Scientist: How can a small protein grip a site made largely of greasy strands, bordered by arginines and loops? The target is an AraC-type ligand-binding domain protein from Nocardioides sp. S5.

Target sequence: MVARKMKQFVVDGADALEQACSESFVPLRVNAAATSLRGELLHAQITPGVGMARGTCGRSELVRTPRLVAEQPREDVLLSLFTHGRGEIRQSGRAAVLGSGAGALYDAARPYTLSFPGPMSQLVLQVPPQVAGPA

Starting binder, 69 residues: MNILKELIKEMAEILDKSKDFEELVDEVSKKIKKLKKTKNKIVNFKKDYIVVGDTIDELVEQIDKVLKK

Predicted complex (target, then binder):
């Protein structure tokens, strides 16, 4: 692999997906009603603080809880682009439903919930908030 | 258009299958390297809300509205 650190996680079950996200993406809790949640997470670190992921999974809920924000803080701004399926994102009292071709920009420094009513895939870009230079 | 909007358009190439994930990562990496030469290319975004677009063009438009404030 030339100069690129890419990790692939092919997982079965909510706990395994949760571990993969916590290890190589953003610490999250994963809830699923089905006992055999299938998922895949591809993650590439582009530079320190900047990453890109492709995630696929079935019906589930991914939660960045207030406790996770406090105990495992991240300052990433997250840009999600849905490539297949549907999702709902809730953050800071707002909610949006996204279908394939839709995207959202949200904040890993605050709690959020992603809900997937069925199989979905998305790309996520993780960037640090840019600190503008002196004005 | 700031670098974030350019990155969104690059990411959208995967939707029409003109790029796979590794190609996309390479292109994004090139754009990020250019950003490091001008440290003002990633816009500071610390807002209490979600920015949403049902299409790539709409997402870019909504991001513009937020960044102007």
């Amino acid at each position: 692999m030339v100069a690129r650190k890419m990790k692939q996680f092919v997982v079965d079950g909510a706990d395994a997906l949760e571990q993969a996200c916590s290890e190589s993406f953003v610490p999250l809790r994963v809830n699923a009603a089905a006992t055999s949640l299938r998922g895949e997470l591809l993650h590439a670190q582009i530079t320190p603080g900047v990453g890109m992921a492709r995630g696929t999974c079935g019906r589930s809920e991914l939660v960045r809880t207030p406790r996770l924000v406090a105990e495992q803080p991240r300052e990433d701004v997250l840009l999600s682009l849905f490539t297949h399926g549907r999702g709902e994102i809730r953050q800071s009292g707002r909610a949006a439903v996204l279908g394939s071709g839709a995207g959202a920009l949200y904040d890993a420094a605050r709690p959020y919930t992603l809900s997937f009513p069925g199989p979905m895939s998305q790309l996520v870009l993780q960037v640090p908030p840019q600190v503008a230079g002196p004005a | 258009m700031n670098i974030l909007k350019e990155l969104i358009k690059e990411m959208a190439e995967i939707l029409d299958k003109s790029k796979d994930f590794e190609e996309l990562v390479d292109e994004v990496s090139k754009k990020i390297k250019k950003l490091k030469k001008t440290k003002n290319k990633i816009v500071n975004f610390k807002k209490d809300y979600i920015v949403v677009g049902d299409t790539i063009d709409e997402l870019v438009e909504q991001i513009d509205k937020v960044l102007k404030k």

Colleague: The starting binder lays helices across the nonpolar surface and pairs a short strand with the target's backbone. All structures and binding effects here are predictions, and none is measured.

Scientist: Is the E22L/S29D variant predicted to be a poorer binder than the starting design?

Colleague: Yes, a poorer one. In the binder's second helix, Leu22 keeps the contact with target Met6, while Asp29 turns serine's hydrogen bond to target Arg4 into a salt bridge. These contacts don't explain the decline.

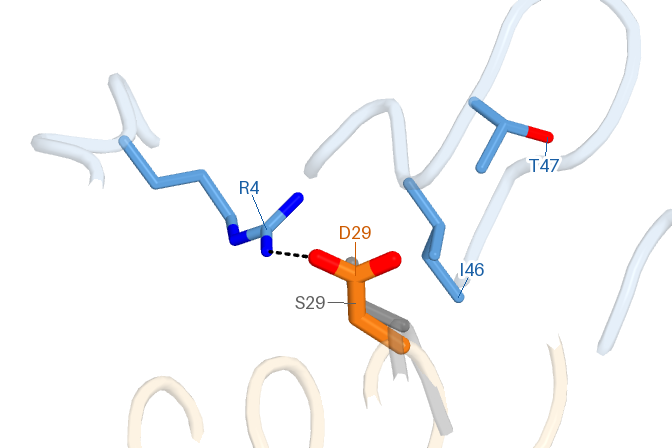
S29D beside Arg4, Ile46 and Thr47, with the old side chain gray, the new one orange and target residues blue. These views use one predicted model apiece and draw its polar contacts as dashes; a bond that most other predictions lack is treated as absent in the text.

Scientist: How does I50M compare with the running best, still the starting design?

Colleague: It probably matches it. This loop residue keeps target Ile89 and Arg94, but trades Arg90 and Gln91 for Ala95. Flexible methionine seems to find comparable packing, and Ile50 stays.

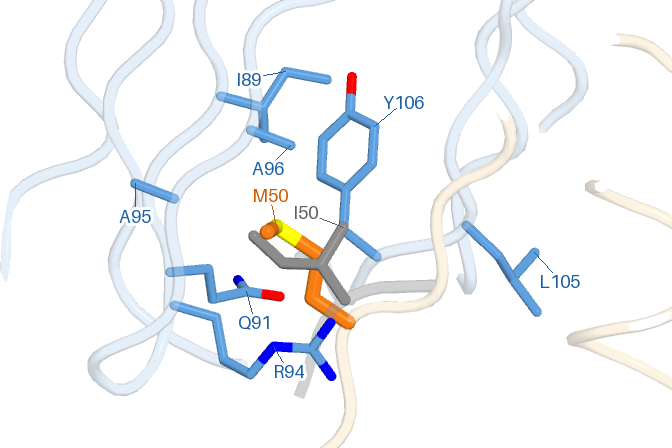
I50M near target Ile89, Arg94 and Ala95.

Scientist: Describe how the N44R variant binds.

Colleague: More weakly, in the prediction. The loop's Asn44 only grazes target Pro129 and Gln130. Arginine rests against Pro129, but binder Tyr49 loses target Arg94, so the longer side chain may unsettle the loop.

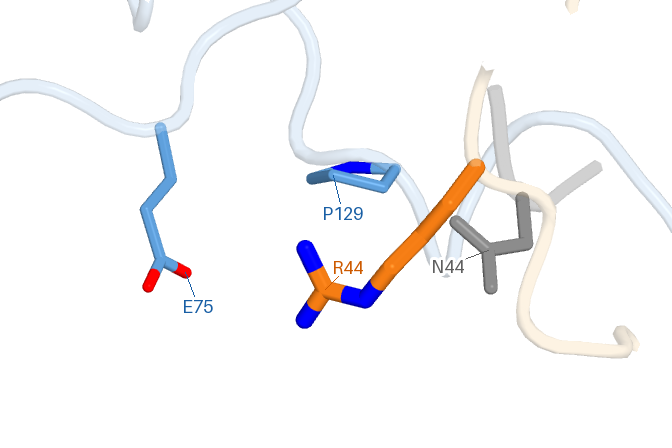
N44R near target Glu75 and Pro129, with the old binder laid onto the new pose.

Scientist: True or false: L4S/N40L binds about as well as the running best?

Colleague: False; it is predicted to be far worse, with no reliable bound arrangement. Leu4, in the first helix, covers target Leu105, while the loop's Asn40 skims target Gln130. Losing nonpolar cover or a polar loop residue could each be responsible.

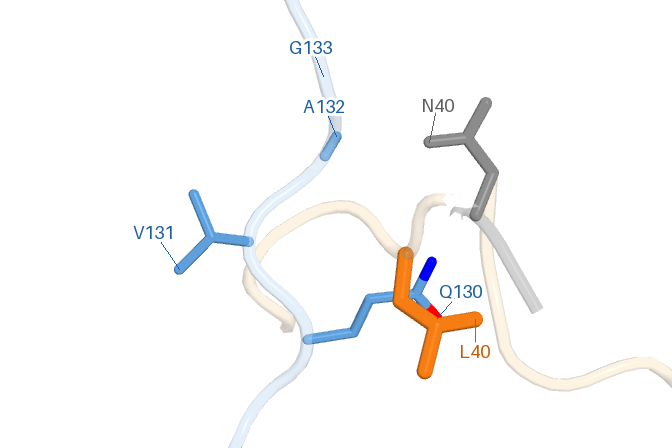
N40L near target Gln130 and Val131, with the variant laid onto the earlier design's pose.

Scientist: Is K46Y/I63V a poorer binder?

Colleague: Yes, it is expected to be. Loop position 46 has no lasting target contact either way. In the third helix, the shorter Val63 hardly reaches target Leu105, which isoleucine packs against. That is a plausible cause, though the substitutions aren't separated.

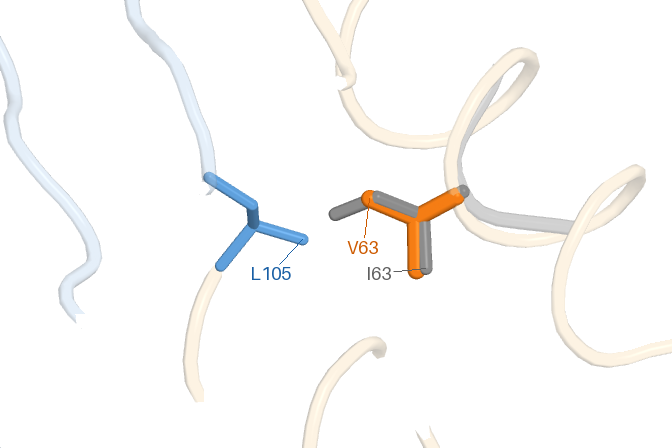
I63V beside target Leu105.

Scientist: Evaluate V51A.

Colleague: It probably underperforms the running best. Alanine keeps this strand's backbone hydrogen bond to target Leu105. However, it fills less space and favors strands less than branched valine does, which may explain the loss.

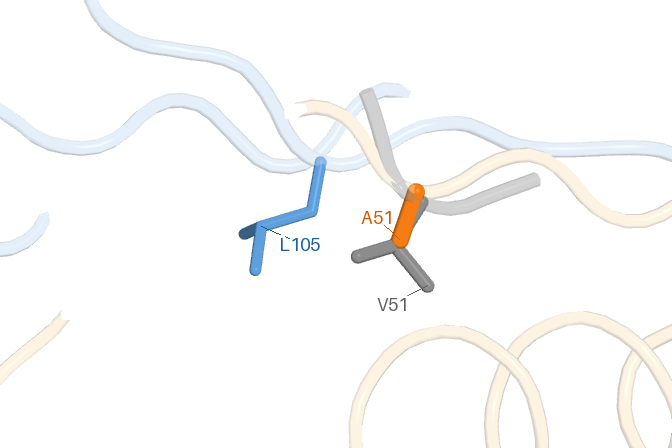
V51A beside target Leu105.

Scientist: How does I50L/L59K bind?

Colleague: Far more weakly, by prediction, and its placement is uncertain. Ile50 normally lies against target Ile89 through Gln91, and the third helix's Leu59 against target Gly103. Burying lysine's charge could be costly, but leucine's different branching may contribute.

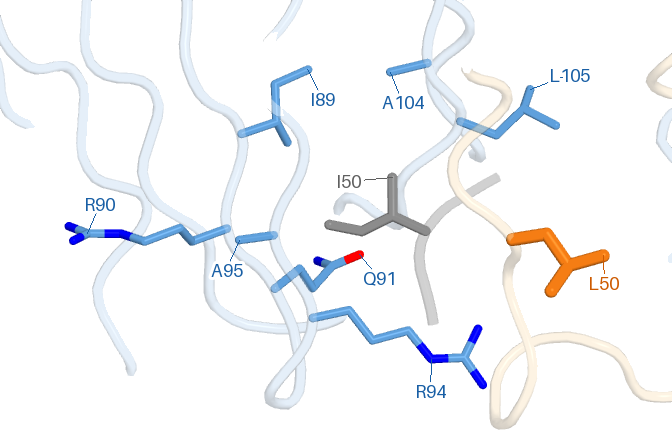
I50L near target Ile89, Arg90, Gln91 and Arg94.

Scientist: True or false: I56P and the running best bind about equally?

Colleague: False; the variant is predicted to bind better and becomes the running best. Ile56 packs against target Leu81, whereas proline only brushes Leu81 and Gly101, so contacts don't explain the gain. Proline often suits the start of a helix and may steady the third one here.

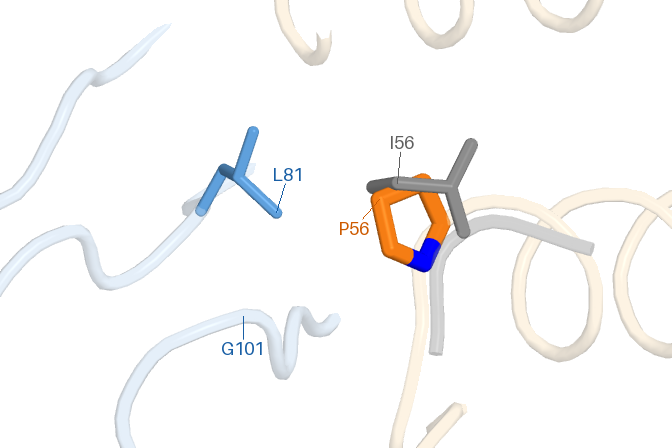
I56P near target Leu81 and Gly101.

Scientist: Is adding V43F/V51I expected to give a poorer binder?

Colleague: No, a better one, and both substitutions carry forward. The loop's Val43 grazes target Gly133, whereas Phe43 reaches target Leu105. Ile51 keeps its backbone bond to Leu105 and also packs against it. Fuller burial of that leucine may outweigh the lost hydrogen bond between binder Lys47 and target Arg110.

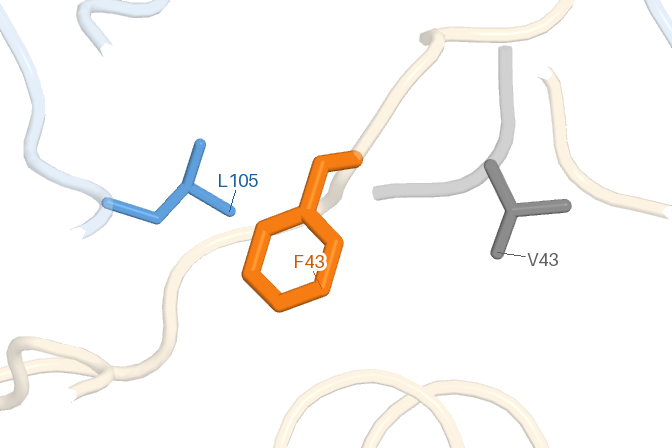
V43F beside target Leu105, with the old binder laid onto the new pose.

Scientist: Evaluate D54K/T55N against this running best.

Colleague: It probably outperforms it, and takes its place. Both positions, in the turn after the binder's strand, only skim target Gly101 and Ala102 before and after. Binder Leu59 gains contact with target Leu79, so the altered turn may seat the third helix better.

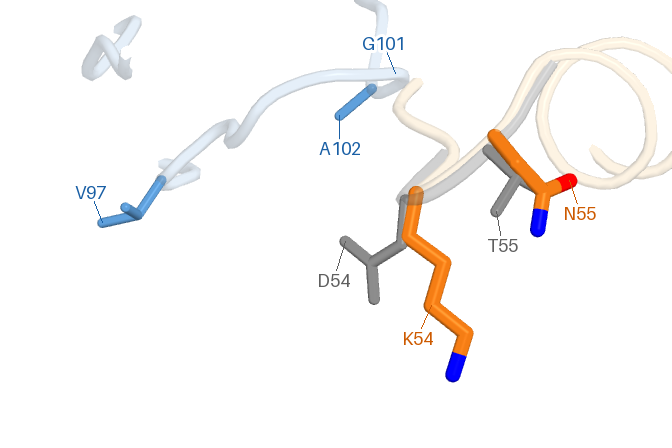
D54K/T55N near target Val97, Gly101 and Ala102.

Scientist: Describe how I50M binds on this background.

Colleague: It is predicted to bind more weakly. Methionine gives up target Arg90 and Gln91 for Ala95, Ala96 and Tyr106. Elsewhere, binder Lys36, Lys37 and Lys39 lose their hold on the target's tail, at Gly133, Ala135 and Gln130 respectively. A substitution's effect seems to depend on the surrounding design.

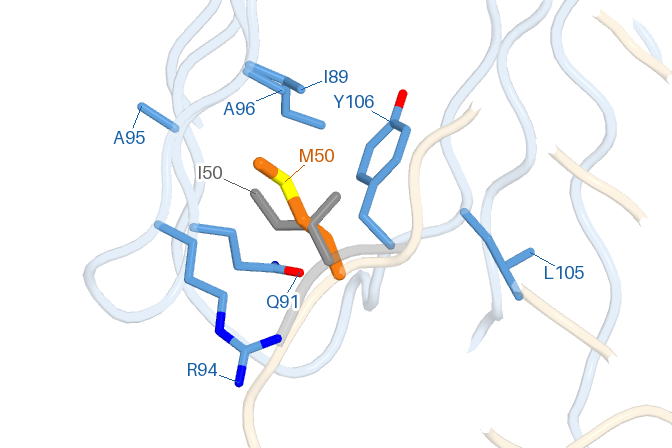
I50M near target Ile89, Ala95, Ala96 and Tyr106.

Scientist: True or false: K36E binds about as well as the running best?

Colleague: False; modelled binding is far worse. The loop's Lys36 makes a backbone hydrogen bond to target Gly133, while Glu36 merely grazes target Thr47. Binder Lys37 and Lys39 also leave the tail. Glutamate has the same backbone atoms, so the charge reversal presumably acts by repositioning the loop.

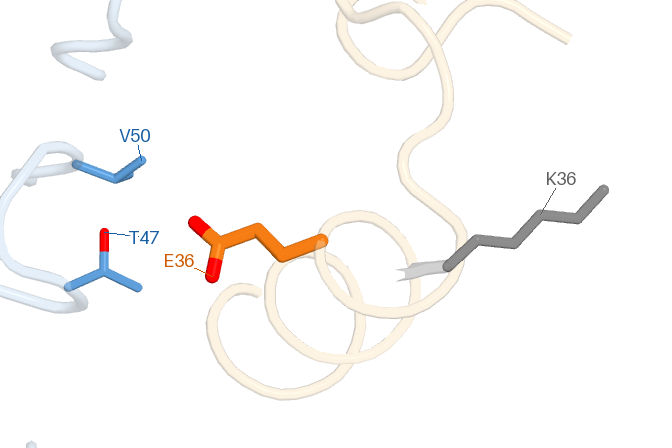
K36E near target Thr47 and Val50, with the old binder laid onto the new pose.

Scientist: Is D48E/I51V a poorer binder?

Colleague: Yes, far poorer in the prediction. The loop's Asp48 touches target Ser92 and forms a salt bridge with Arg110, but the longer glutamate scarcely meets either. Val51 keeps its bonding and packing with target Leu105, and the tail contacts go. The broken salt bridge is a likely factor, though it isn't isolated.

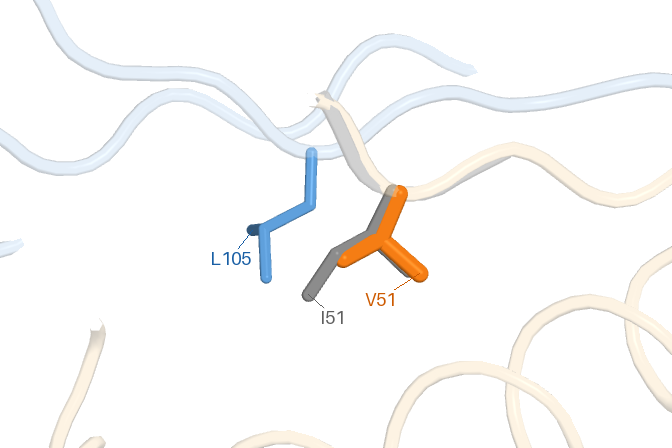
I51V beside target Leu105.

Scientist: Evaluate K36E/I50M.

Colleague: It probably falls far short of the running best. Glu36 loses the bond to target Gly133 and finds no steady partner, while Met50 again trades target Arg90 and Gln91 for Ala95. Each substitution is unfavorable alone on this background, and combining them brings no rescue.

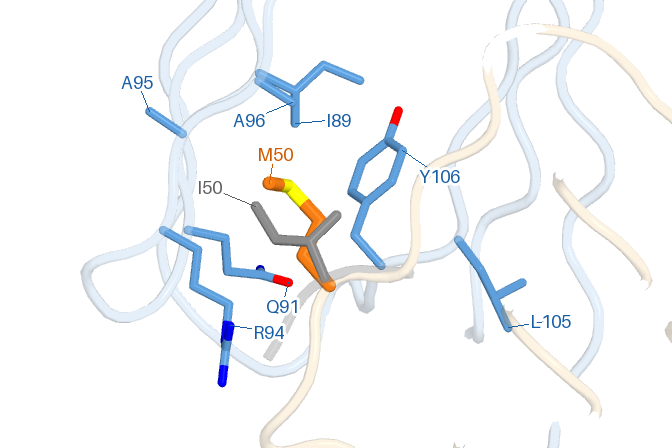
I50M near target Ile89, Gln91 and Ala95.

Scientist: How does N40D bind?

Colleague: More weakly, as modelled. In the running best, the loop's Asn40 bonds to target Val131's backbone through both its main chain and side chain. Aspartate only skims Gln130 and Val131, and the neighboring lysines release the tail. Asparagine's amide can donate a hydrogen bond where a carboxylate cannot, which may be the reason.

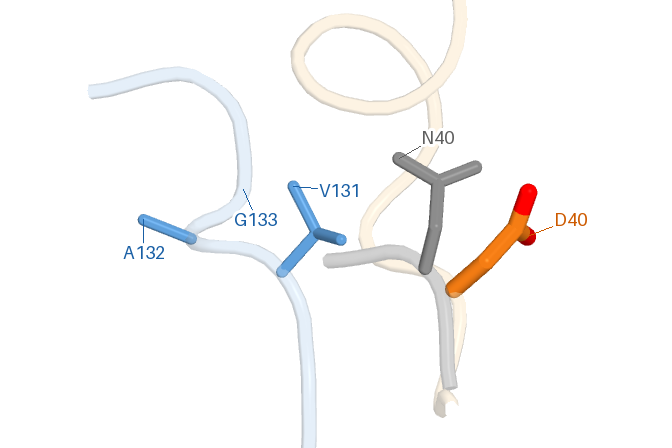
N40D near target Val131, Ala132 and Gly133.

Scientist: True or false: L4D/K36E and the running best bind about equally?

Colleague: False; predicted binding is far worse. Asp4 abandons target Leu105, a poor partner for a charge. Glu36 hydrogen-bonds to target Thr47 instead of Gly133. K36E is already very damaging alone, so the share due to L4D is unclear.

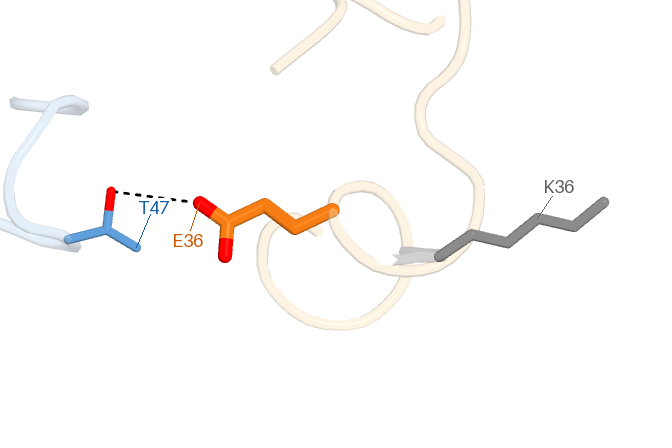
K36E beside target Thr47, with the old binder laid onto the new pose.

Scientist: Is N2D/I50M a poorer binder?

Colleague: Yes, it is computed to be far poorer. Position 2, near the binder's N-terminus, has no stable target contact as either residue. Met50 again loses target Arg90 and Gln91, and the tail contacts disappear. The drop exceeds that for I50M alone, but the contacts don't show why.

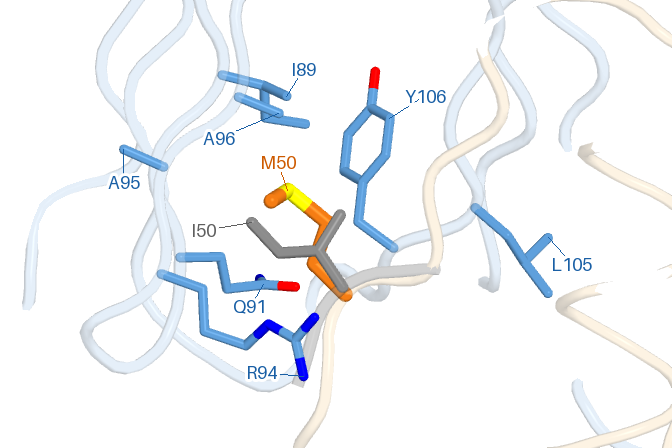
I50M near target Ile89, Arg94 and Ala95.

Scientist: Which design is best overall?

Colleague: The one combining V43F/V51I/D54K/T55N/I56P. It is predicted to bind far better than the start, with a confidently modelled interface.

Its sequence: MNILKELIKEMAEILDKSKDFEELVDEVSKKIKKLKKTKNKIFNFKKDYIIVGKNPDELVEQIDKVLKK

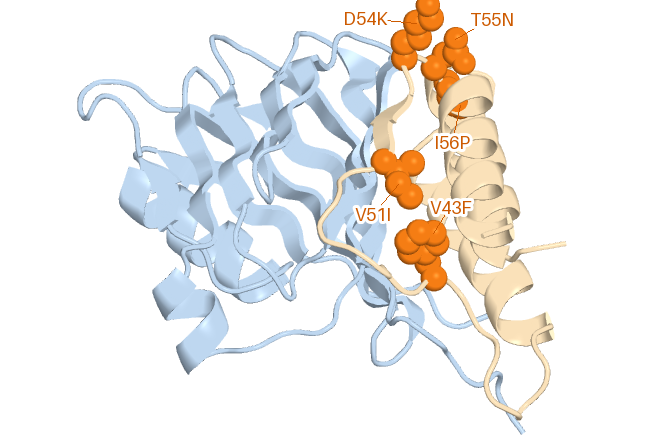
The final complex, with the target pale blue, the binder pale orange and side chains that differ from the start as orange spheres.

Scientist: So what does this target want from a binder?

Colleague: The predictions favor broad nonpolar cover. Binder Met11, Leu15 and Phe21, all untested by substitution, span the surface around target Met52, Leu81 and Leu123. Bulky hydrophobic residues at binder positions 4, 43, 45, 51 and 63 surround target Leu105, while the backbones of binder Ile51 and Gly53 pair with target Leu105 and Gly103.

Around that core, they favor a short acid at binder position 48 for target Arg110, isoleucine at 50, and Lys36 and Asn40 along the target's tail. Lys54, Asn55 and Pro56 suit the turn into the third helix despite little direct contact. They argue against acids at 36 or 40, arginine at 44 and alanine at 51. Polar replacements for Leu4 or Leu59 also look risky, though these appear only alongside other substitutions.